# Design review: a nanobody against an HPt domain-containing protein

The target is an HPt domain-containing protein, possibly a single domain of it, with this sequence: MSYIFPEHDLDLSFLFEIADGSDDFIVESIEMFLQQTPELLQTITTAIENKEWALVATASHKLKPNLGFFGMPISQATIQEVEIMAKEGASNPDLLVAKFKTVKQLVVSNLDRLVKIKADKEAGL

The starting design is a 115-residue nanobody: QLQLVESGGGLVQAGGSMRLSCAASRNISLFVVGWHRQAPGKQRELVAKIINRRTDYADSVKGRFTISRDNTKNTVYLQMNSLKVEDTAVYYCAAYLPMSGDTYWGQGTQVTVSS

Here is the predicted structure of the unmutated complex.
């Protein structure tokens, strides 16, 4: 079964390659992503509201490998742009906000998909 | 935070065997765990790594060394057989979480292979 959804910026090919047939590994990886990613998104949201650009950069940096591991290349590239803009002092904060909004929309939508995929793999255990 | 503690090193004669252990302070099932070694005057080199069920070895140790893990004990092992004097080094355990990019290192354990 293939879990590749390019229209949703989600491609689990790498995760499944590493898991090498271990549904336990897939479930554990999704669980960690579901636990950590909302907290990182909220940290970035709050930091933008408070204009704490150094914290925006740090949290964006931490989010980046999460998105790569789960095959979200558009979200990953866009959050890297947010990280870079924040490191440079967010001279165009409206653009930074718009880019982060795009990442948040894509990632939050994929959280729902990952919940369903996790449940599917748990049923097969 | 993840703490890694190596054990099992010591002195062994060439041709002998030795098993190193790397005990982690918490669950490492999602980590890439590797053994690296550094001989005097040489650069640190990867010897073996394991993620999930997949293993990879440096050419110099293939067929002689085996990496394995026991997730119920949060421990990774390096079984070293047919040891050579060239295997003499400080052996380090490293754990890397691909999802976060975080890397953790142990303090190392000395392996000395005498002729």

All structures and outcomes here come from computed predictions, not from measurement. Numbering runs sequentially along each chain and follows no antibody scheme.

The nanobody sits on a mostly helical surface. In CDR1, Ser29 and Leu30 meet the helix carrying target Phe25, Glu28 and Met32. CDR2, from Ile51 to Arg54, lies against target Glu17 to Ser22, where a helix runs into a loop. In CDR3, Leu97, Pro98 and Met99 cover a largely hydrophobic patch around target Met32 and Phe69. Each candidate is built on and compared with the reference, meaning the best design so far.

## The Phe25 helix and neighbouring surfaces

The first candidate carries S29F, replacing a CDR1 serine that hydrogen-bonds to target Glu28. Under this replacement, predicted affinity for the target goes up. The new ring rests against target Asp24, Phe25 and Glu28, and the surface it buries probably outweighs the lost hydrogen bond. S29F is carried forward in the reference.

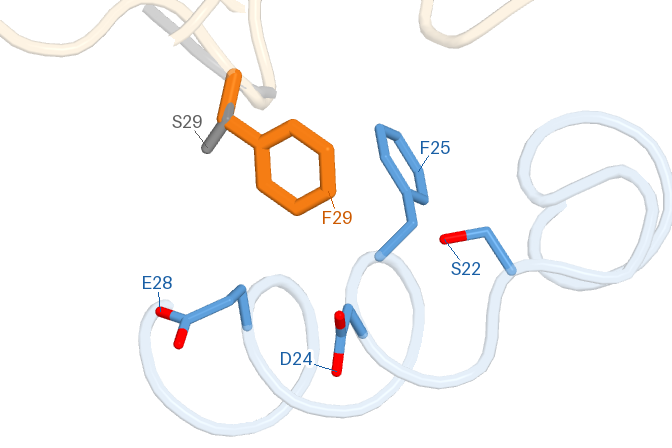
S29F beside target Asp24, Phe25 and Glu28, with the old side chain gray, the new one orange and target residues blue. Only one of the repeated predictions is pictured each time, with dashes for its possible hydrogen bonds; only those that persist from model to model count as bonds in the text.

F29W enlarges that ring, while N52Y replaces a CDR2 asparagine that hydrogen-bonds to the backbone of target Ile18 and Ala19 and touches Phe25. Under this pair, modelled binding is far worse. No reliable pose emerges. Crowding at either site is plausible, but the effects cannot be separated.

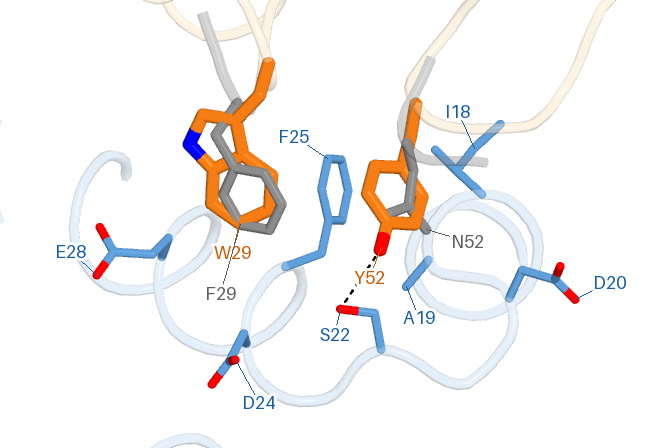
N52Y and F29W with target Ile18, Ala19, Phe25 and Glu28.

The next candidate combines R53L and M99Y. Binder Arg53 hydrogen-bonds to the backbone of target Asp20, while Met99 lies against target Met32, Asn66, Phe69 and Phe70 and bonds backbone to backbone with Asn66. Predicted affinity following these replacements turns out far lower. The nanobody cannot be placed with confidence, so no contacts explain the loss.

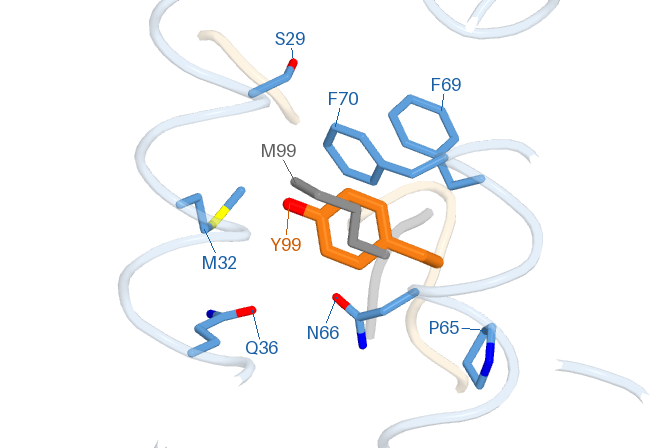
M99Y among target Met32, Asn66, Phe69 and Phe70.

F29Y adds a hydroxyl to the ring beside target Asp24, Phe25 and Glu28, and L30T shortens a leucine touching target Phe25, Glu28, Ser29 and Met32. Under both, computed affinity goes down sharply. The pose is uncertain, though added polarity may suit this hydrophobic contact poorly.

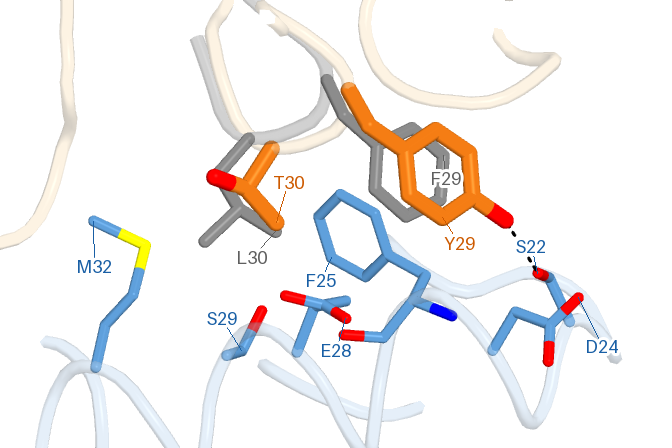
F29Y and L30T with target Asp24, Phe25, Glu28 and Met32.

## CDR3 near target Pro65 and Asn66

M99L puts a branched side chain in place of the methionine lying against target Met32, Asn66, Phe69 and Phe70. Under M99L, predicted binding is worse. Leucine keeps those neighbours and a hydrogen bond to Asn66, though no longer one between the two backbones. With contacts so similar, a better fit for methionine's flexible chain is only an inference.

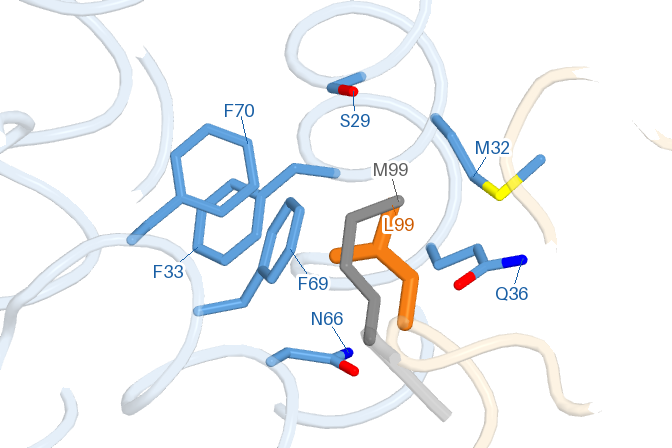
M99L among target Met32, Asn66, Phe69 and Phe70.

S100V replaces a serine that only grazes target Pro65. Computed affinity following S100V turns out essentially unchanged, and the reference keeps serine. Valine brushes target Gln36 and Pro65, probably burying too little surface to matter.

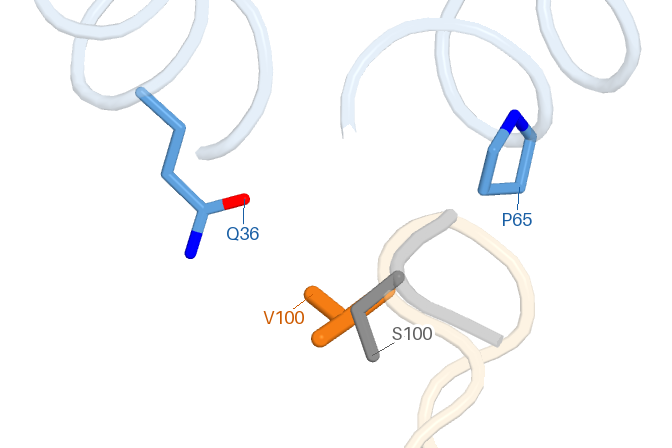
S100V near target Gln36 and Pro65.

## Around target Phe25 and Met32

L30G removes the side chain that meets target Phe25, Glu28, Ser29 and Met32. Under L30G, expected affinity goes down steeply. The model finds no dependable pose. Because this replacement comes alone, it suggests that the leucine is an anchor, although glycine may also loosen CDR1.

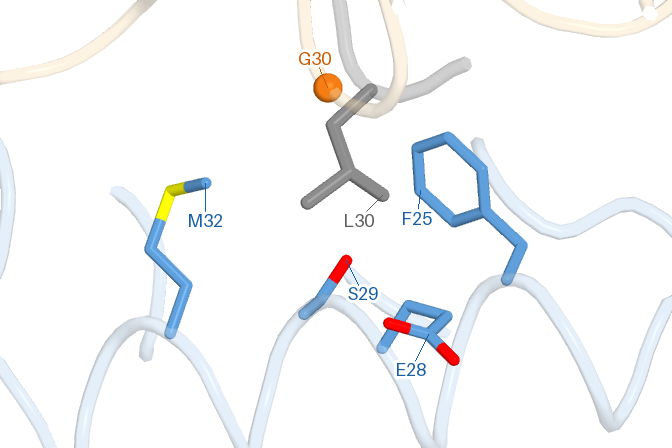
L30G laid onto the earlier design's pose, with target Phe25, Glu28, Ser29 and Met32.

N52W puts an indole where asparagine bonds to the backbone of target Ile18 and Ala19 and touches Phe25. Under N52W, modelled binding is much worse. No convincing arrangement results, perhaps because so large a ring fits poorly this close to the target's main chain.

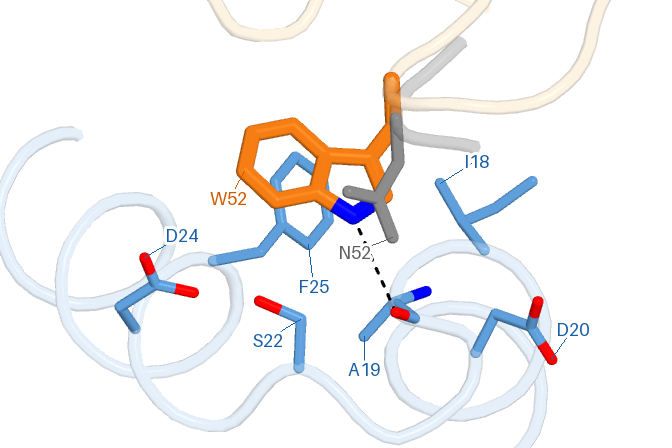
N52W beside target Ile18, Ala19 and Phe25.

F29N and M99Y together replace the ring on target Asp24, Phe25 and Glu28 and the methionine on target Met32, Asn66, Phe69 and Phe70. Predicted affinity following the pair turns out far lower. Binder Asn29 offers only a hydrogen bond to target Glu28. Tyr99 gains target Pro65 but loses Phe70 and the backbone bond with Asn66. Poorer hydrophobic packing at either site could be responsible.

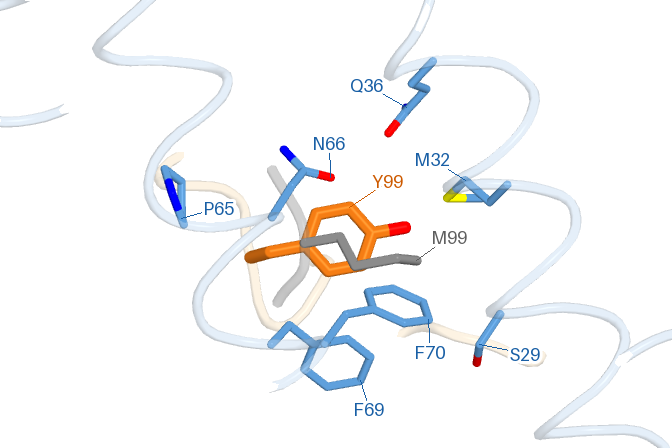
M99Y with target Met32, Pro65, Asn66, Phe69 and Phe70.

## The Ile18 and Phe69 surface

F29R replaces the same CDR1 ring, and I51T replaces a CDR2 isoleucine resting on target Ile18 and Phe25. Under these replacements, computed affinity goes down. Arg29 forms a salt bridge with target Glu28, but Thr51 has no stable partner. Binder Arg53 gains a bond to the backbone of target Gly21, while the binder loses Asn52's bond to target Ile18, Arg54's salt bridge with target Glu17 and Leu97's contact with target Met32. The new polar contacts apparently do not repay these losses.

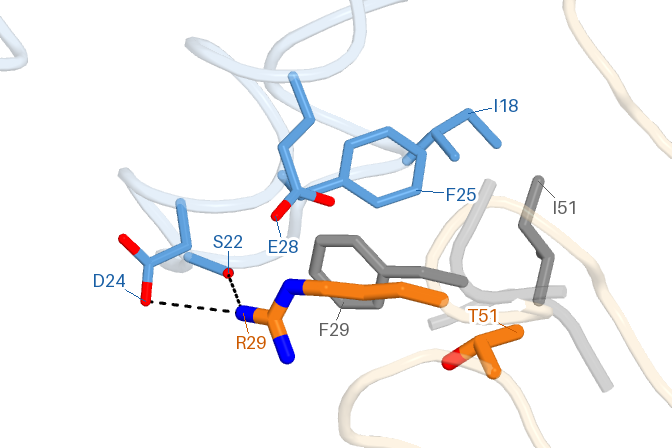
F29R and I51T with target Ile18, Phe25 and Glu28.

I51W enlarges the residue on target Ile18 and Phe25, and G101F adds a ring where glycine skims target Pro65. Under this pair, predicted binding is far worse. The complex has no trustworthy pose. Either ring might be too bulky for its site.

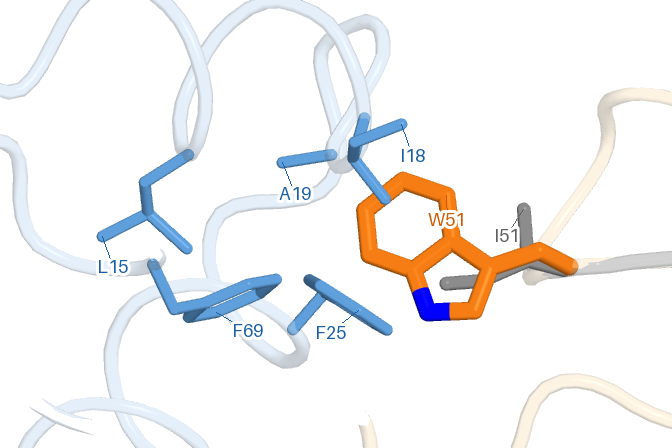
I51W laid onto the earlier design's pose, with target Ile18, Phe25 and Phe69.

P98G replaces the CDR3 proline that leans on target Phe69. Modelled affinity following P98G turns out much lower. The nanobody's placement becomes uncertain. Glycine removes packing surface and frees the backbone, and either change could unsettle the loop.

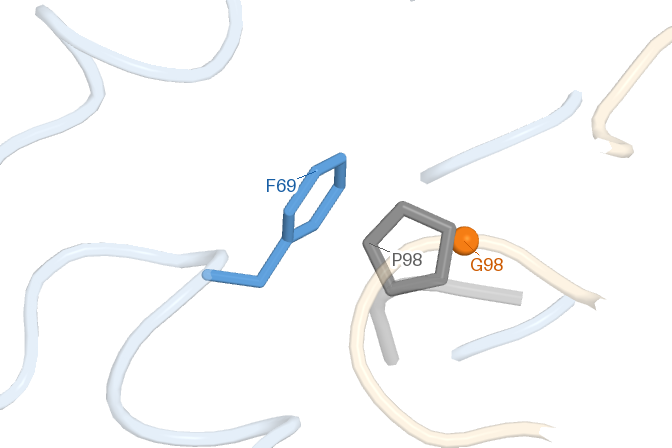
P98G beside target Phe69.

## CDR2 at the Ala19 backbone

N52S shortens the asparagine bonded to the backbone of target Ile18 and Ala19, while G101A adds a methyl group near target Pro65. Under this pair, predicted affinity goes up, and both replacements join Phe29 in the reference. Ser52 keeps the bond to target Ala19 and the packing against Ala19 and Phe25, but not the bond to Ile18. Ala101 only brushes target His61 and Pro65, and Met99 loses its backbone-to-backbone bond with target Asn66. These contacts do not explain the gain. Serine may fit more easily or alanine may steady CDR3, but neither is tested alone.

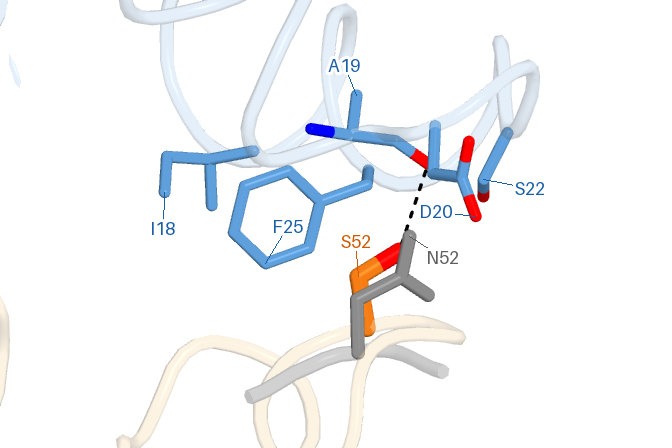
N52S beside target Ile18, Ala19 and Phe25.

S52R puts a long, charged side chain in place of the serine on target Ala19 and Phe25. Under S52R, computed binding is far worse. Arginine keeps those contacts and adds target Ile18, and binder Arg53 gains a salt bridge with target Asp20. However, Arg54 loses its hydrogen bond and packing with target Glu17, and Leu30 leaves target Ser29. The extra bulk seems to displace other parts of the interface.

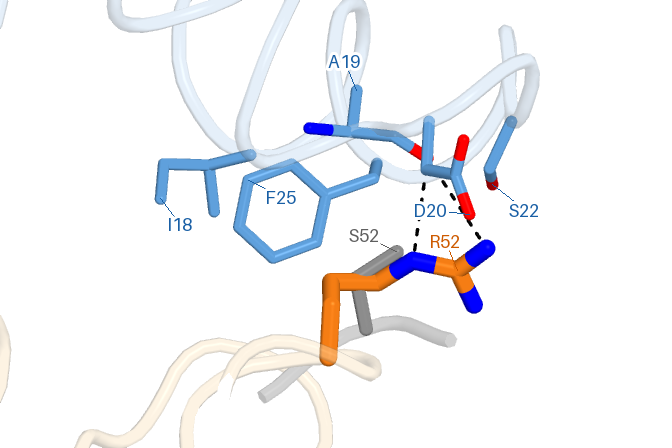
S52R with target Ile18, Ala19, Asp20 and Phe25.

S52W tries a rigid aromatic group at the same contact with target Ala19 and Phe25. Expected affinity following S52W turns out far lower. Tryptophan retains the hydrogen bond and reaches target Ser22, while binder Arg54 comes away from target Asp20. These small shifts hardly account for the drop, though the result agrees with N52W in suggesting limited room.

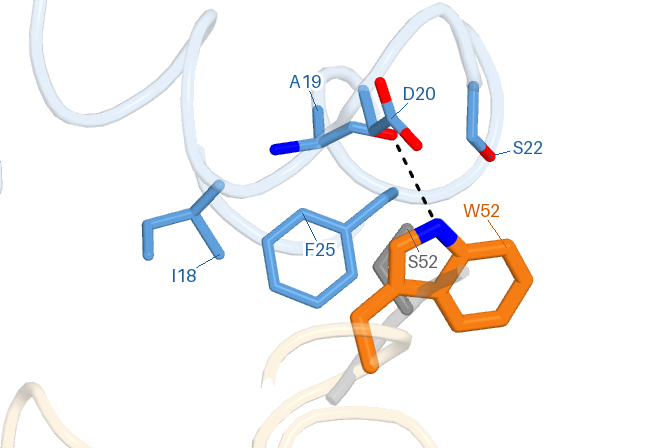
S52W with target Ala19, Ser22 and Phe25.

I51L reshapes the side chain on target Ile18 and Phe25, and S52G strips the serine bonded to target Ala19. Under the two, modelled affinity goes down sharply. Leu51 keeps its partners, but Gly52 loses the bond and scarcely reaches the target. Binder Arg53 gains packing against target Asp20, Arg54 loses both that contact and its bond to the backbone of target Glu17, and Leu30 leaves target Ser29. Position 52 may need a polar side chain as well as small size, although I51L could share the blame.

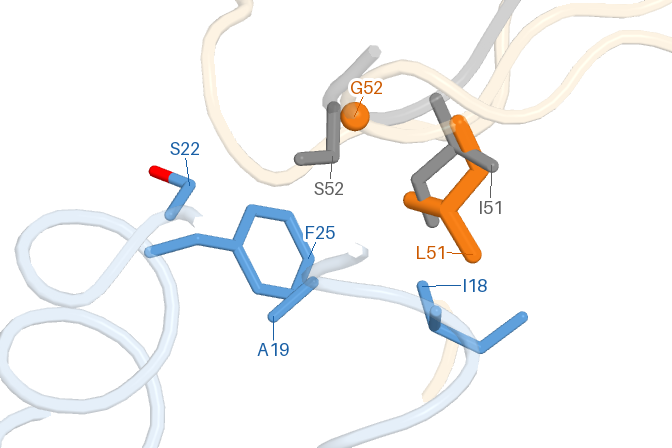
S52G and I51L with target Ile18, Ala19 and Phe25.

## CDR3 and the aromatic patch

P98Y places an aromatic ring where proline touches target Phe69. Under P98Y, predicted binding is better, and the replacement enters the reference. Tyr98 spans target Phe14, Ile18 and Phe69, while Met99 gains target Ser29 and Phe33. Binder Arg54 loses its salt bridge with target Glu17, which the broader packing apparently outweighs. Taken with P98G, this suggests that covering the patch matters more than proline's rigidity.

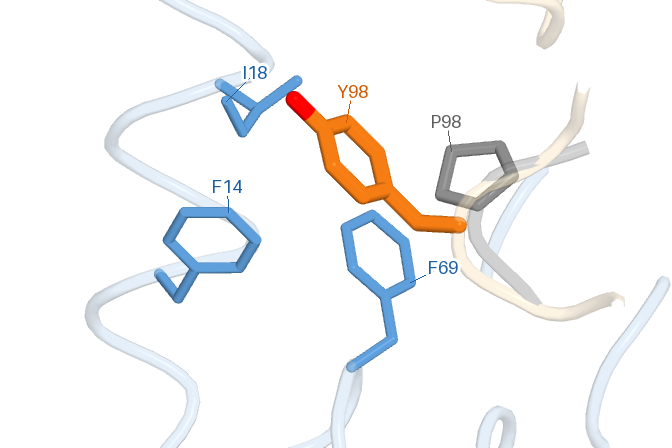
P98Y with target Phe14, Ile18 and Phe69.

M99E introduces a carboxylate where methionine touches target Ser29, Met32, Phe33, Asn66, Phe69 and Phe70. Computed affinity following M99E turns out far lower. Glutamate loses target Ser29 and Phe33 and the hydrogen bond to Asn66, and binder Arg53 loses its bond to target Asp20. Burying a charge among these mostly nonpolar residues is probably costly.

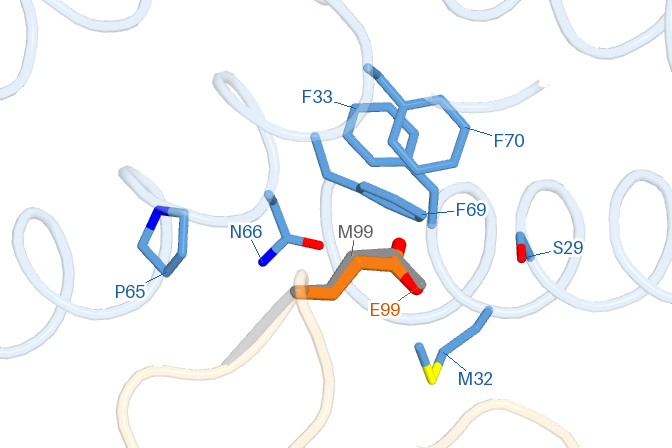
M99E among target Met32, Phe33, Asn66, Phe69 and Phe70.

M99F replaces the methionine in that same pocket with a nonpolar ring. Under M99F, predicted affinity goes down. Phe99 keeps target Met32, Asn66 and Phe69, including the bond to Asn66, but misses Ser29, Phe33 and Phe70. Binder Arg53 loses its bond to target Asp20, and Leu97 leaves target Met32. As with leucine, hydrophobicity alone seems insufficient without methionine's slender shape.

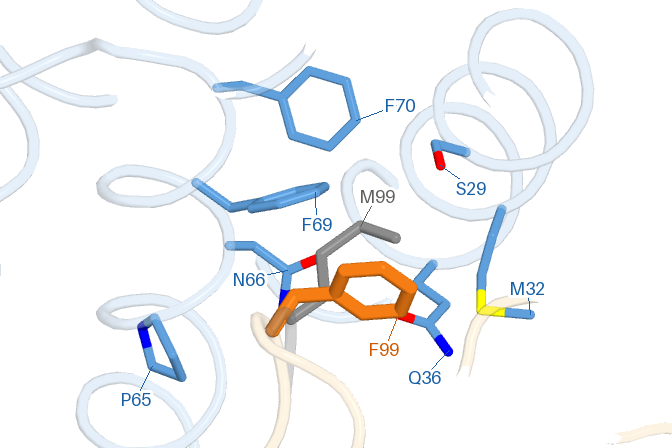
M99F among target Met32, Asn66, Phe69 and Phe70.

## The whole interface

The best design overall carries S29F, N52S, P98Y and G101A. It has a confidently modelled interface and is predicted to bind far better than the starting design.

Its sequence is: QLQLVESGGGLVQAGGSMRLSCAASRNIFLFVVGWHRQAPGKQRELVAKIISRRTDYADSVKGRFTISRDNTKNTVYLQMNSLKVEDTAVYYCAAYLYMSADTYWGQGTQVTVSS

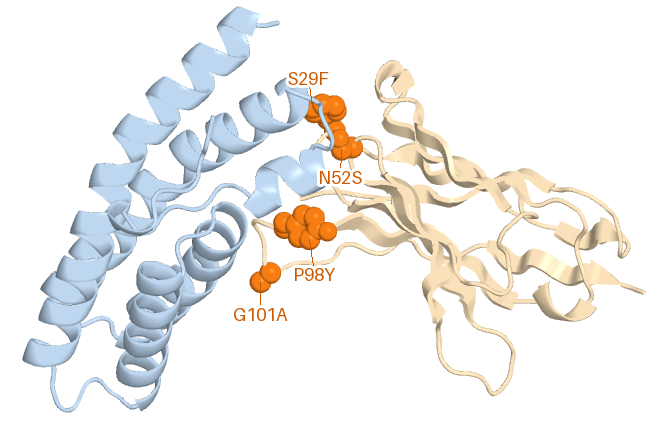
The final complex, with the target pale blue, the binder pale orange and the side chains changed by S29F, N52S, P98Y and G101A as orange spheres.

The predictions favor a binder that covers the target's hydrophobic surface with well-fitted side chains. In CDR1, that means Phe29 and Leu30 against the helix bearing target Phe25. In CDR3, it means an aromatic Tyr98 across target Phe14, Ile18 and Phe69, and a flexible, unbranched Met99 reaching target Phe33 and Phe70, with Leu97 against target Met32. Binder positions 100 and 101 lie at the margin.

In CDR2, the predictions favor a hydrophobic Ile51 on target Ile18 and Phe25, and a small polar residue at 52 that bonds to the backbone of target Ala19. Binder Arg53 and Arg54 add bonds to the nearby target backbone, though neither is varied alone.

The replacements to avoid are bulky residues at binder position 52, glycine at 30 or 98, and a negative charge, branch or ring at 99. Candidates that gain a salt bridge while giving up existing packing are also predicted to bind less well.